Scientist: This site on the HTH-type transcriptional repressor ComR, from Planctomycetales, mixes greasy helical surface with charged side chains. How does a minibinder cover the one while accommodating the other?

The target sequence is MTRGRPREFDEKKALEAALEVFWRKGYEGASCDELLSAMGLNAGSMYAAFGDKQALYDKAFELYCETVFSKGAAALDGPGTPLENVKAMIQGISDHMSSPECKGCFVGNTLIEFGAENKEIAEMARRVMKHFQTALEQKLKAAQESGELSENVAPTEMALFLVNMAQGLNVMARANAGKEAIQSITQTALAML

The starting binder is SDVSGLSEGEVKFLQKEAEKAQKILKKMMKKAKSKEEREEVARAQFKVLFFLFRLELRLEKLQ

Computed backbone of the complex, before any changes:
């Protein structure tokens, strides 16, 4: 009797559990014992399904981008005007970073932990952030073309600033700066639009 | 997702197919009518994006 469908479901749940540990602890901070316990697997099964710890991390990173990061990015294509969608995306990031159980942005966390290393995961994380920056820039240009956004705003420079601000919020959230500080930073960014 | 065994010709072919998928997904995003539909399309866009990144890295090793 094959267990393909139940086994496939279990592997996704196991990867989701690994993501939660890595998201909270980082790569170095996530012990093998903690990962195995969270995944409900022994070491042999984890290795057979996902590879070593680095391979597991890389798969968790991809899952995060596909299922969490993509939802934030999708806000840019919402039903409002281009500027309304940019503002909604910024507010959504702020709300996430203000939540009591915020773990931050796993893409940003990955860049901090691996960014100086010559590893594929660092390059992947850089490309994900650039993709987001480009999408944001395109919406800001559309907002200018429609007259919603002042011609005095430079879309390329503003997109870079907003990506920087979002990663700054990630740092502030991880430092327990509190909801009021995060909201104040957010309102300052929104006032520039 | 494993592109390590692909030839340069196979990589370039798959890059073109993935770029076609990106164009389709962009059109699907414009037609999406709900938050759930937009999120589903965005998930697919990120899958294609990761595949393209891997193809590009493989091509660099081959050249």

Colleague: Mainly with its second helix, where all the edits lie. Structures and binding changes alike are a model's predictions, not measurements. Each mutant is compared with the parent, the best design so far.

Scientist: What about binder Arg38 to Ile with Phe46 to Asn?

Colleague: That ranks far worse. Arg38 rests against the target's loop at Gly78, whereas Ile finds no lasting partner. Asn keeps the ring's contacts with target Cys65 and Glu66 but loses Phe69, Ser70 and Ala73. Binder Glu39 also leaves target Lys71.

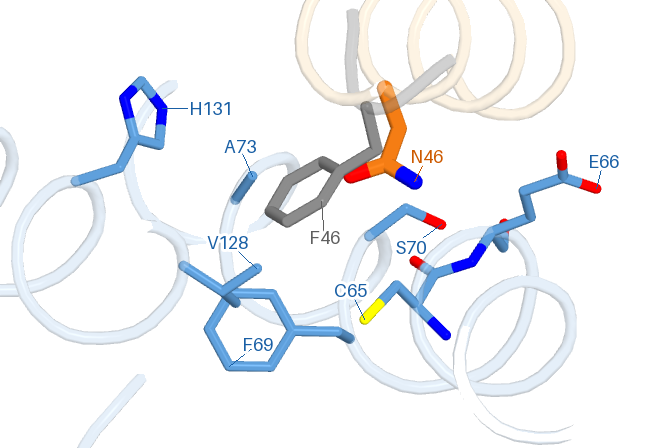
Phe46 to Asn near Cys65, Glu66 and Phe69, with the old side chain gray, the new orange and target residues blue. Throughout, dashed lines are the polar contacts of just the one model drawn; the text goes by what most predictions agree on, which may be fewer bonds.

Scientist: Arg38 to Leu with Lys47 to Arg?

Colleague: The pair is predicted to be tolerated. Leu shifts to target Asp77, and Arg47 adds a salt bridge to target Glu66, which Lys merely touches. With no clear gain, the parent stays.

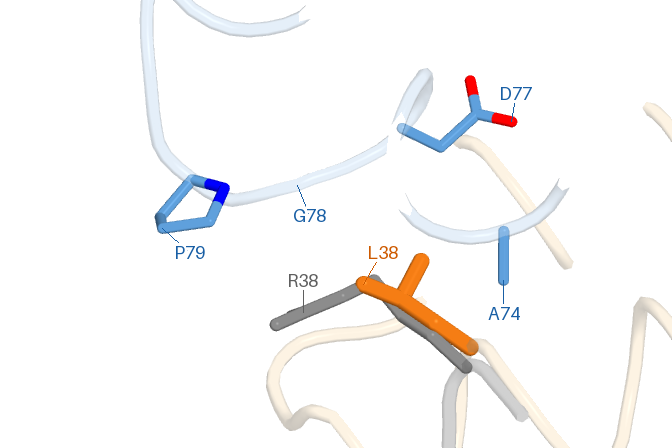
Arg38 to Leu near target Asp77 and Gly78.

Scientist: Arg38 to Tyr with Glu39 to Lys?

Colleague: The predicted effect is strongly negative. Tyr only grazes target Asp77, and Lys39 loses target Lys71, perhaps through charge repulsion.

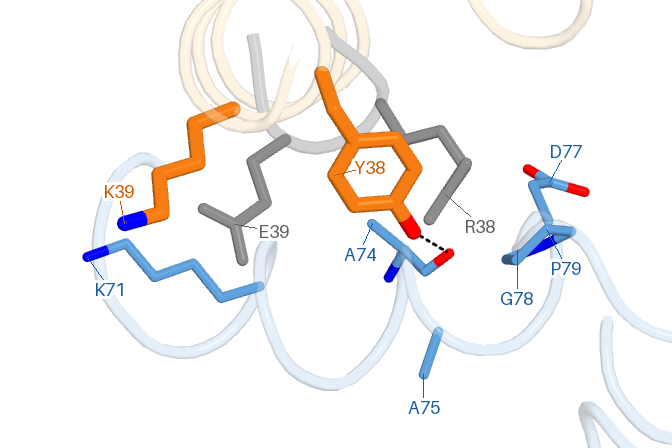
Arg38 to Tyr and Glu39 to Lys near target Lys71 and Asp77.

Scientist: Glu39 to Leu with Arg43 to Thr?

Colleague: The ranking hardly moves. Leu still lies against target Lys71, so an acid seems optional there. Thr hydrogen-bonds to the backbone of target Glu66 and removes a positive charge near target Lys12.

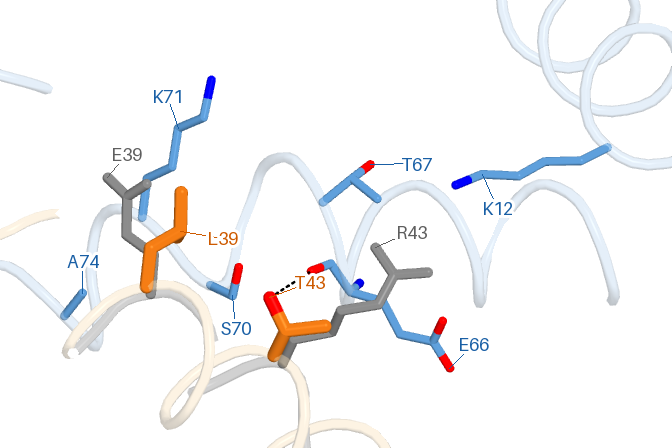
Glu39 to Leu and Arg43 to Thr near target Lys12, Glu66 and Lys71.

Scientist: Ala42 to His with Lys47 to Asn?

Colleague: This mutant is less likely to bind, by the model. Ala sits against target Ser70 and Ala74; His leaves Ser70 and hydrogen-bonds to Asp77. Asn47 scarcely reaches target Glu66, which binder Phe46 also loses. The bulkier His may displace the helix.

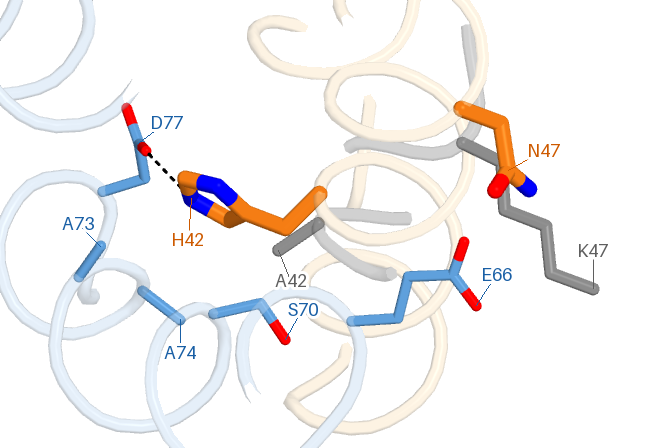
Ala42 to His and Lys47 to Asn near target Glu66, Ala74 and Asp77.

Scientist: Phe46 to Ser with Lys47 to Arg?

Colleague: The predicted effect is neutral. Of the ring's contacts, Ser keeps only target Glu66, with which Arg47 again forms a salt bridge. That might compensate, but the contacts don't fully explain why losing the ring costs so little.

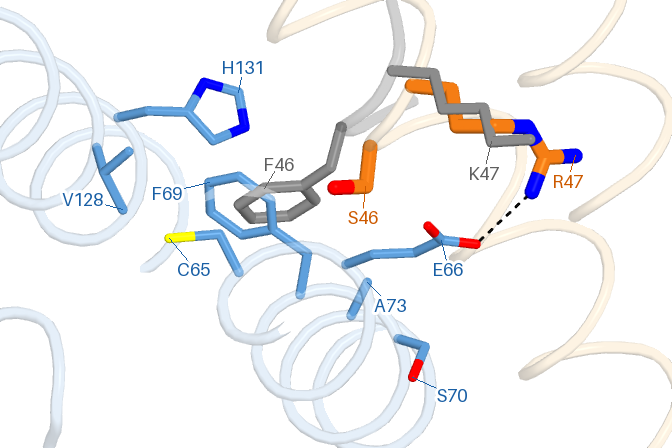
Phe46 to Ser and Lys47 to Arg near target Glu66 and Phe69.

Scientist: Arg38 to Lys with Lys47 to Met?

Colleague: It ranks level with the parent. Lys38 hydrogen-bonds to the target backbone at Asp77 and Gly78, and Met preserves the Glu66 contact without a charge. Elsewhere, hydrophobic contacts shift and binder Glu60 loses its salt bridge to target Arg127.

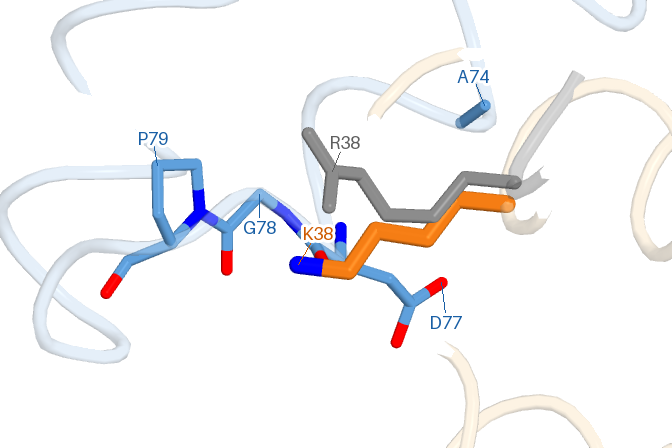
Arg38 to Lys near target Asp77 and Gly78.

Scientist: Arg38 to Glu with Phe46 to Asn?

Colleague: These are expected to hurt badly. Asn hydrogen-bonds to the backbone of target Glu66 but gives up Cys65, Ser70 and Ala73. Glu38 leaves the loop, and binder Met29 and Glu39 lose their partners. As in the earlier steep falls, positions 38 and 39 both let go, suggesting that this end needs anchoring.

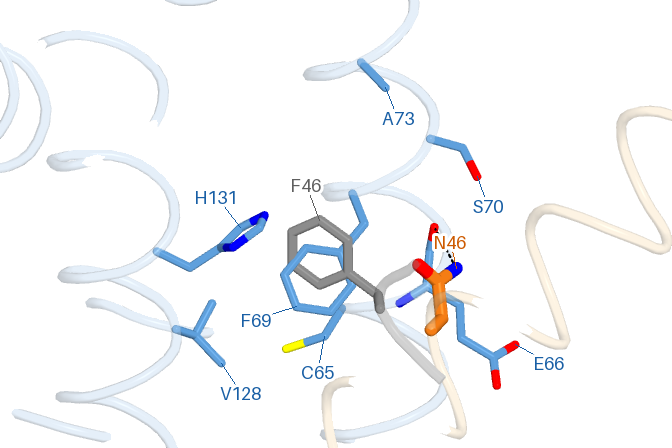
Phe46 to Asn near target Cys65, Glu66 and Phe69.

Scientist: Phe53 to Ile with Leu57 to Met?

Colleague: This ranks better and becomes the parent. Ile retains the ring's contacts with target Met124 and Arg127. Met adds Arg127 to Leu's partners, Glu120 and Glu123, and binder Lys61 gains a salt bridge to Glu120. A smaller side chain beside a flexible one may seat the helix better, though neither edit earns the credit alone.

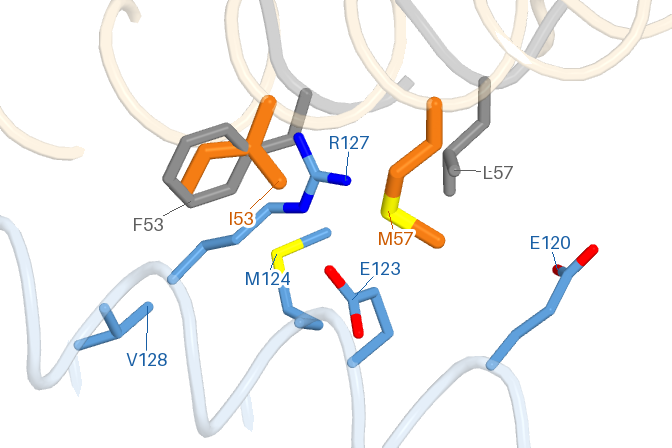
Phe53 to Ile and Leu57 to Met near target Glu120, Met124 and Arg127.

Scientist: Phe46 to Met with Phe50 to Leu?

Colleague: Together they are predicted to be advantageous, and both carry forward into a new parent. Met keeps target Cys65, Glu66, Phe69 and Ser70. Leu trades target Phe61 for Glu66 while holding Glu62, Cys65 and Met124. Aliphatic chains may fit this surface more easily than neighboring rigid rings.

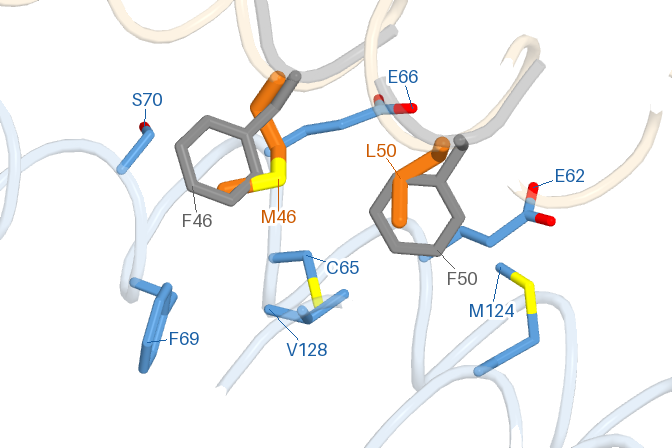
Phe46 to Met and Phe50 to Leu near target Cys65, Phe69 and Met124.

Scientist: Ala42 to Asp with Lys61 to Gln?

Colleague: The pair is predicted to be damaging. Position 42 gains a backbone hydrogen bond with target Ser70 but brings negative charge near target Asp77. Gln forfeits the Glu120 salt bridge, and binder Arg38 leaves the loop. Either charge change could contribute.

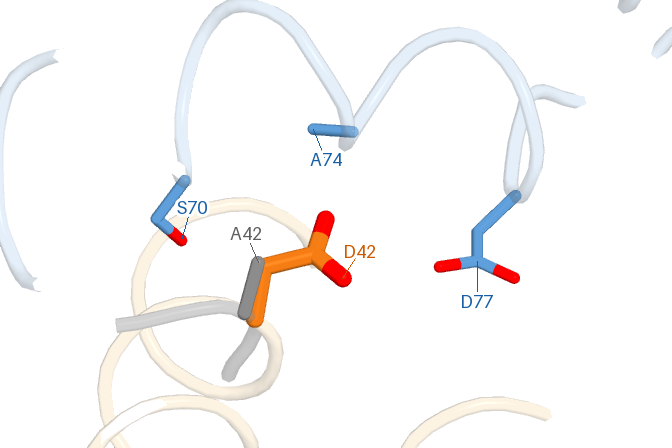
Ala42 to Asp near target Ser70, Ala74 and Asp77.

Scientist: Ala42 to Val with Gln45 to Asp?

Colleague: It ranks worse, for reasons the contacts don't show. Val touches target Ser70 and Ala74 just as Ala does, and position 45 has no lasting target contact either way. Both newcomers are poorer helix formers, which might matter.

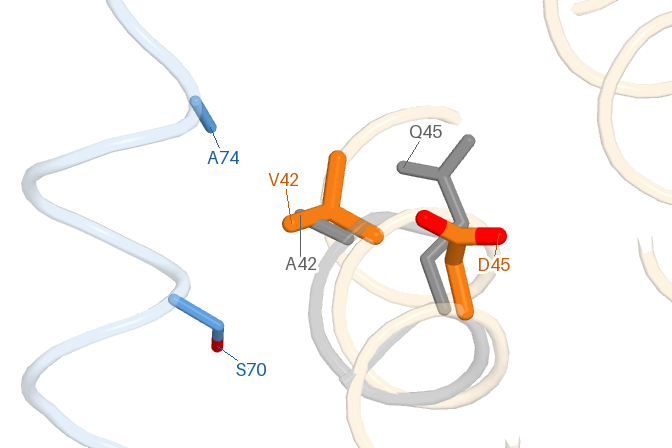
Ala42 to Val and Gln45 to Asp near target Ser70 and Ala74.

Scientist: Leu50 to Trp with Glu60 to Phe?

Colleague: Binding becomes far less likely, by the model. Trp reaches target Phe61 and Val128 and hydrogen-bonds to Glu62, while Phe60 abandons the Arg127 salt bridge. An earlier mutant loses that bridge with no net cost, so crowding by Trp or exposure of Phe60 may matter too.

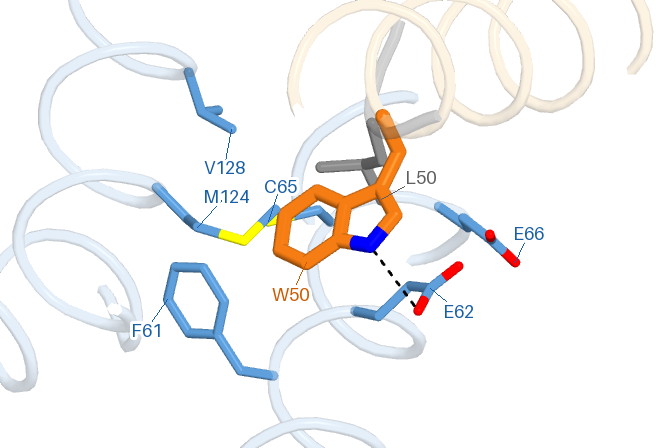
Leu50 to Trp near target Phe61, Glu62 and Val128.

Scientist: Met46 to Phe with Leu49 to Tyr?

Colleague: The predicted effect is negative. Phe loses target Glu66. Tyr keeps Leu's contact with target His131 and hydrogen-bonds to the Arg127 backbone, but binder Ile53 leaves Val128 and Met57 leaves Arg127. The added bulk may lift these neighbors away.

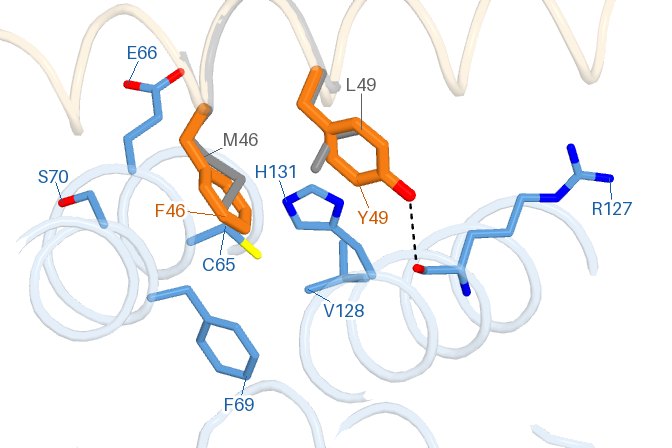
Met46 to Phe and Leu49 to Tyr near target Phe69, Arg127 and His131.

Scientist: Arg38 to Trp with Met57 to Leu?

Colleague: They are expected to hurt. Trp moves from the target's loop to Ala74 and Ala75, and both Leu57 and binder Lys61 lose target Glu120. Binder Glu39 and Arg43 gain salt bridges, apparently too little to offset loosening at both ends.

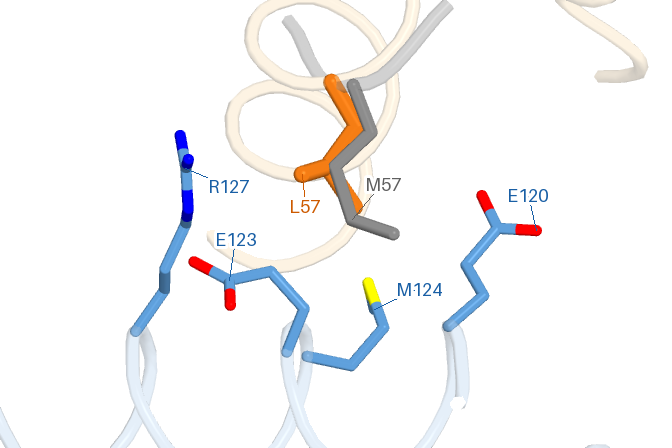
Met57 to Leu near target Glu120, Glu123 and Arg127.

Scientist: Arg54 to Gln with Lys61 to Arg?

Colleague: Both together are predicted to be tolerated. Gln replaces the salt bridge to target Glu62 with a hydrogen bond, and Arg61 preserves the bridge to Glu120. Each acid keeps a partner, which may suffice.

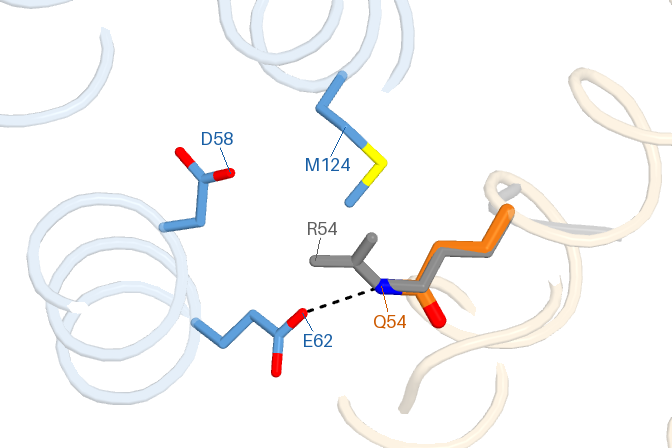
Arg54 to Gln near target Glu62 and Met124.

Scientist: Met46 to Phe with Leu50 to Ile?

Colleague: This ranks about even with the parent. Both positions lose target Glu66, but Phe gains Ala73 and Ile holds Glu62, Cys65 and Met124. A ring can evidently fit at 46, which casts suspicion on Tyr49 in the earlier pairing.

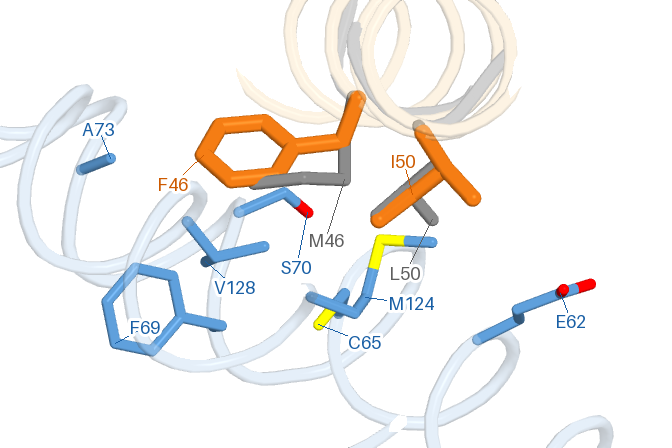
Met46 to Phe and Leu50 to Ile near target Cys65, Phe69 and Met124.

Scientist: Leu50 to Val with Ile53 to Val?

Colleague: The mutant ranks worse. Val50 loses target Cys65 and Glu66, and Val53 loses target Val128. The shorter chains probably leave the hydrophobic center underfilled.

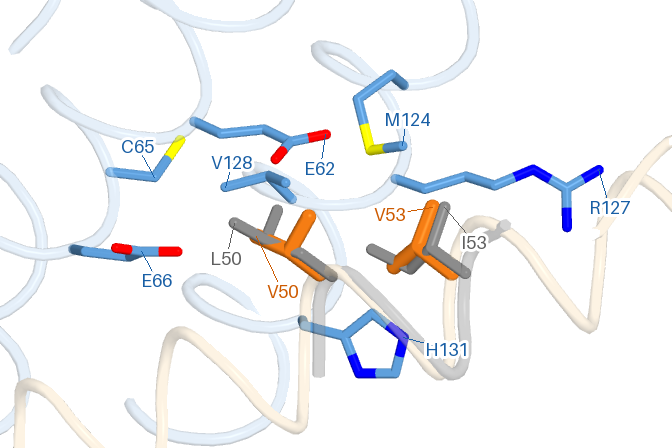
Leu50 to Val and Ile53 to Val near target Cys65, Met124 and Val128.

Scientist: Which design is best overall?

Colleague: The parent carrying Met46, Leu50, Ile53 and Met57. It ranks far better than the start, with a confidently predicted interface.

Its sequence is SDVSGLSEGEVKFLQKEAEKAQKILKKMMKKAKSKEEREEVARAQMKVLLFLIRLEMRLEKLQ

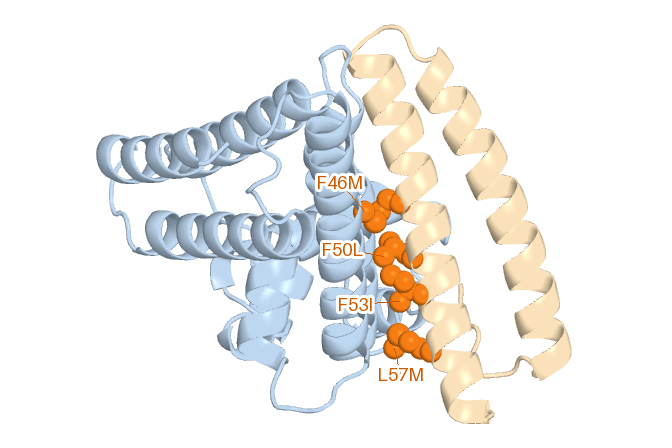
The final complex, with the target pale blue, the binder pale orange and side chains that differ from the start as orange spheres.

Scientist: So what does this target want?

Colleague: The predictions favor medium-sized hydrophobic side chains at binder positions 46, 50, 53 and 57, covering target Cys65, Phe69, Met124 and Val128, with Leu49 against His131. Around them, they favor Ala at 42, a residue at 38 that reaches the loop, a hydrogen-bond donor at 54 for Glu62, a positive charge at 61 for Glu120, and retaining the acids facing Arg127.

Since the edits come in pairs, individual blame is uncertain. Still, the predictions argue against Asn at 46, larger residues at 42, bulky rings at 49 or 50, shrinking both 50 and 53 to Val, and placing like charges beside target Lys71 or Asp77.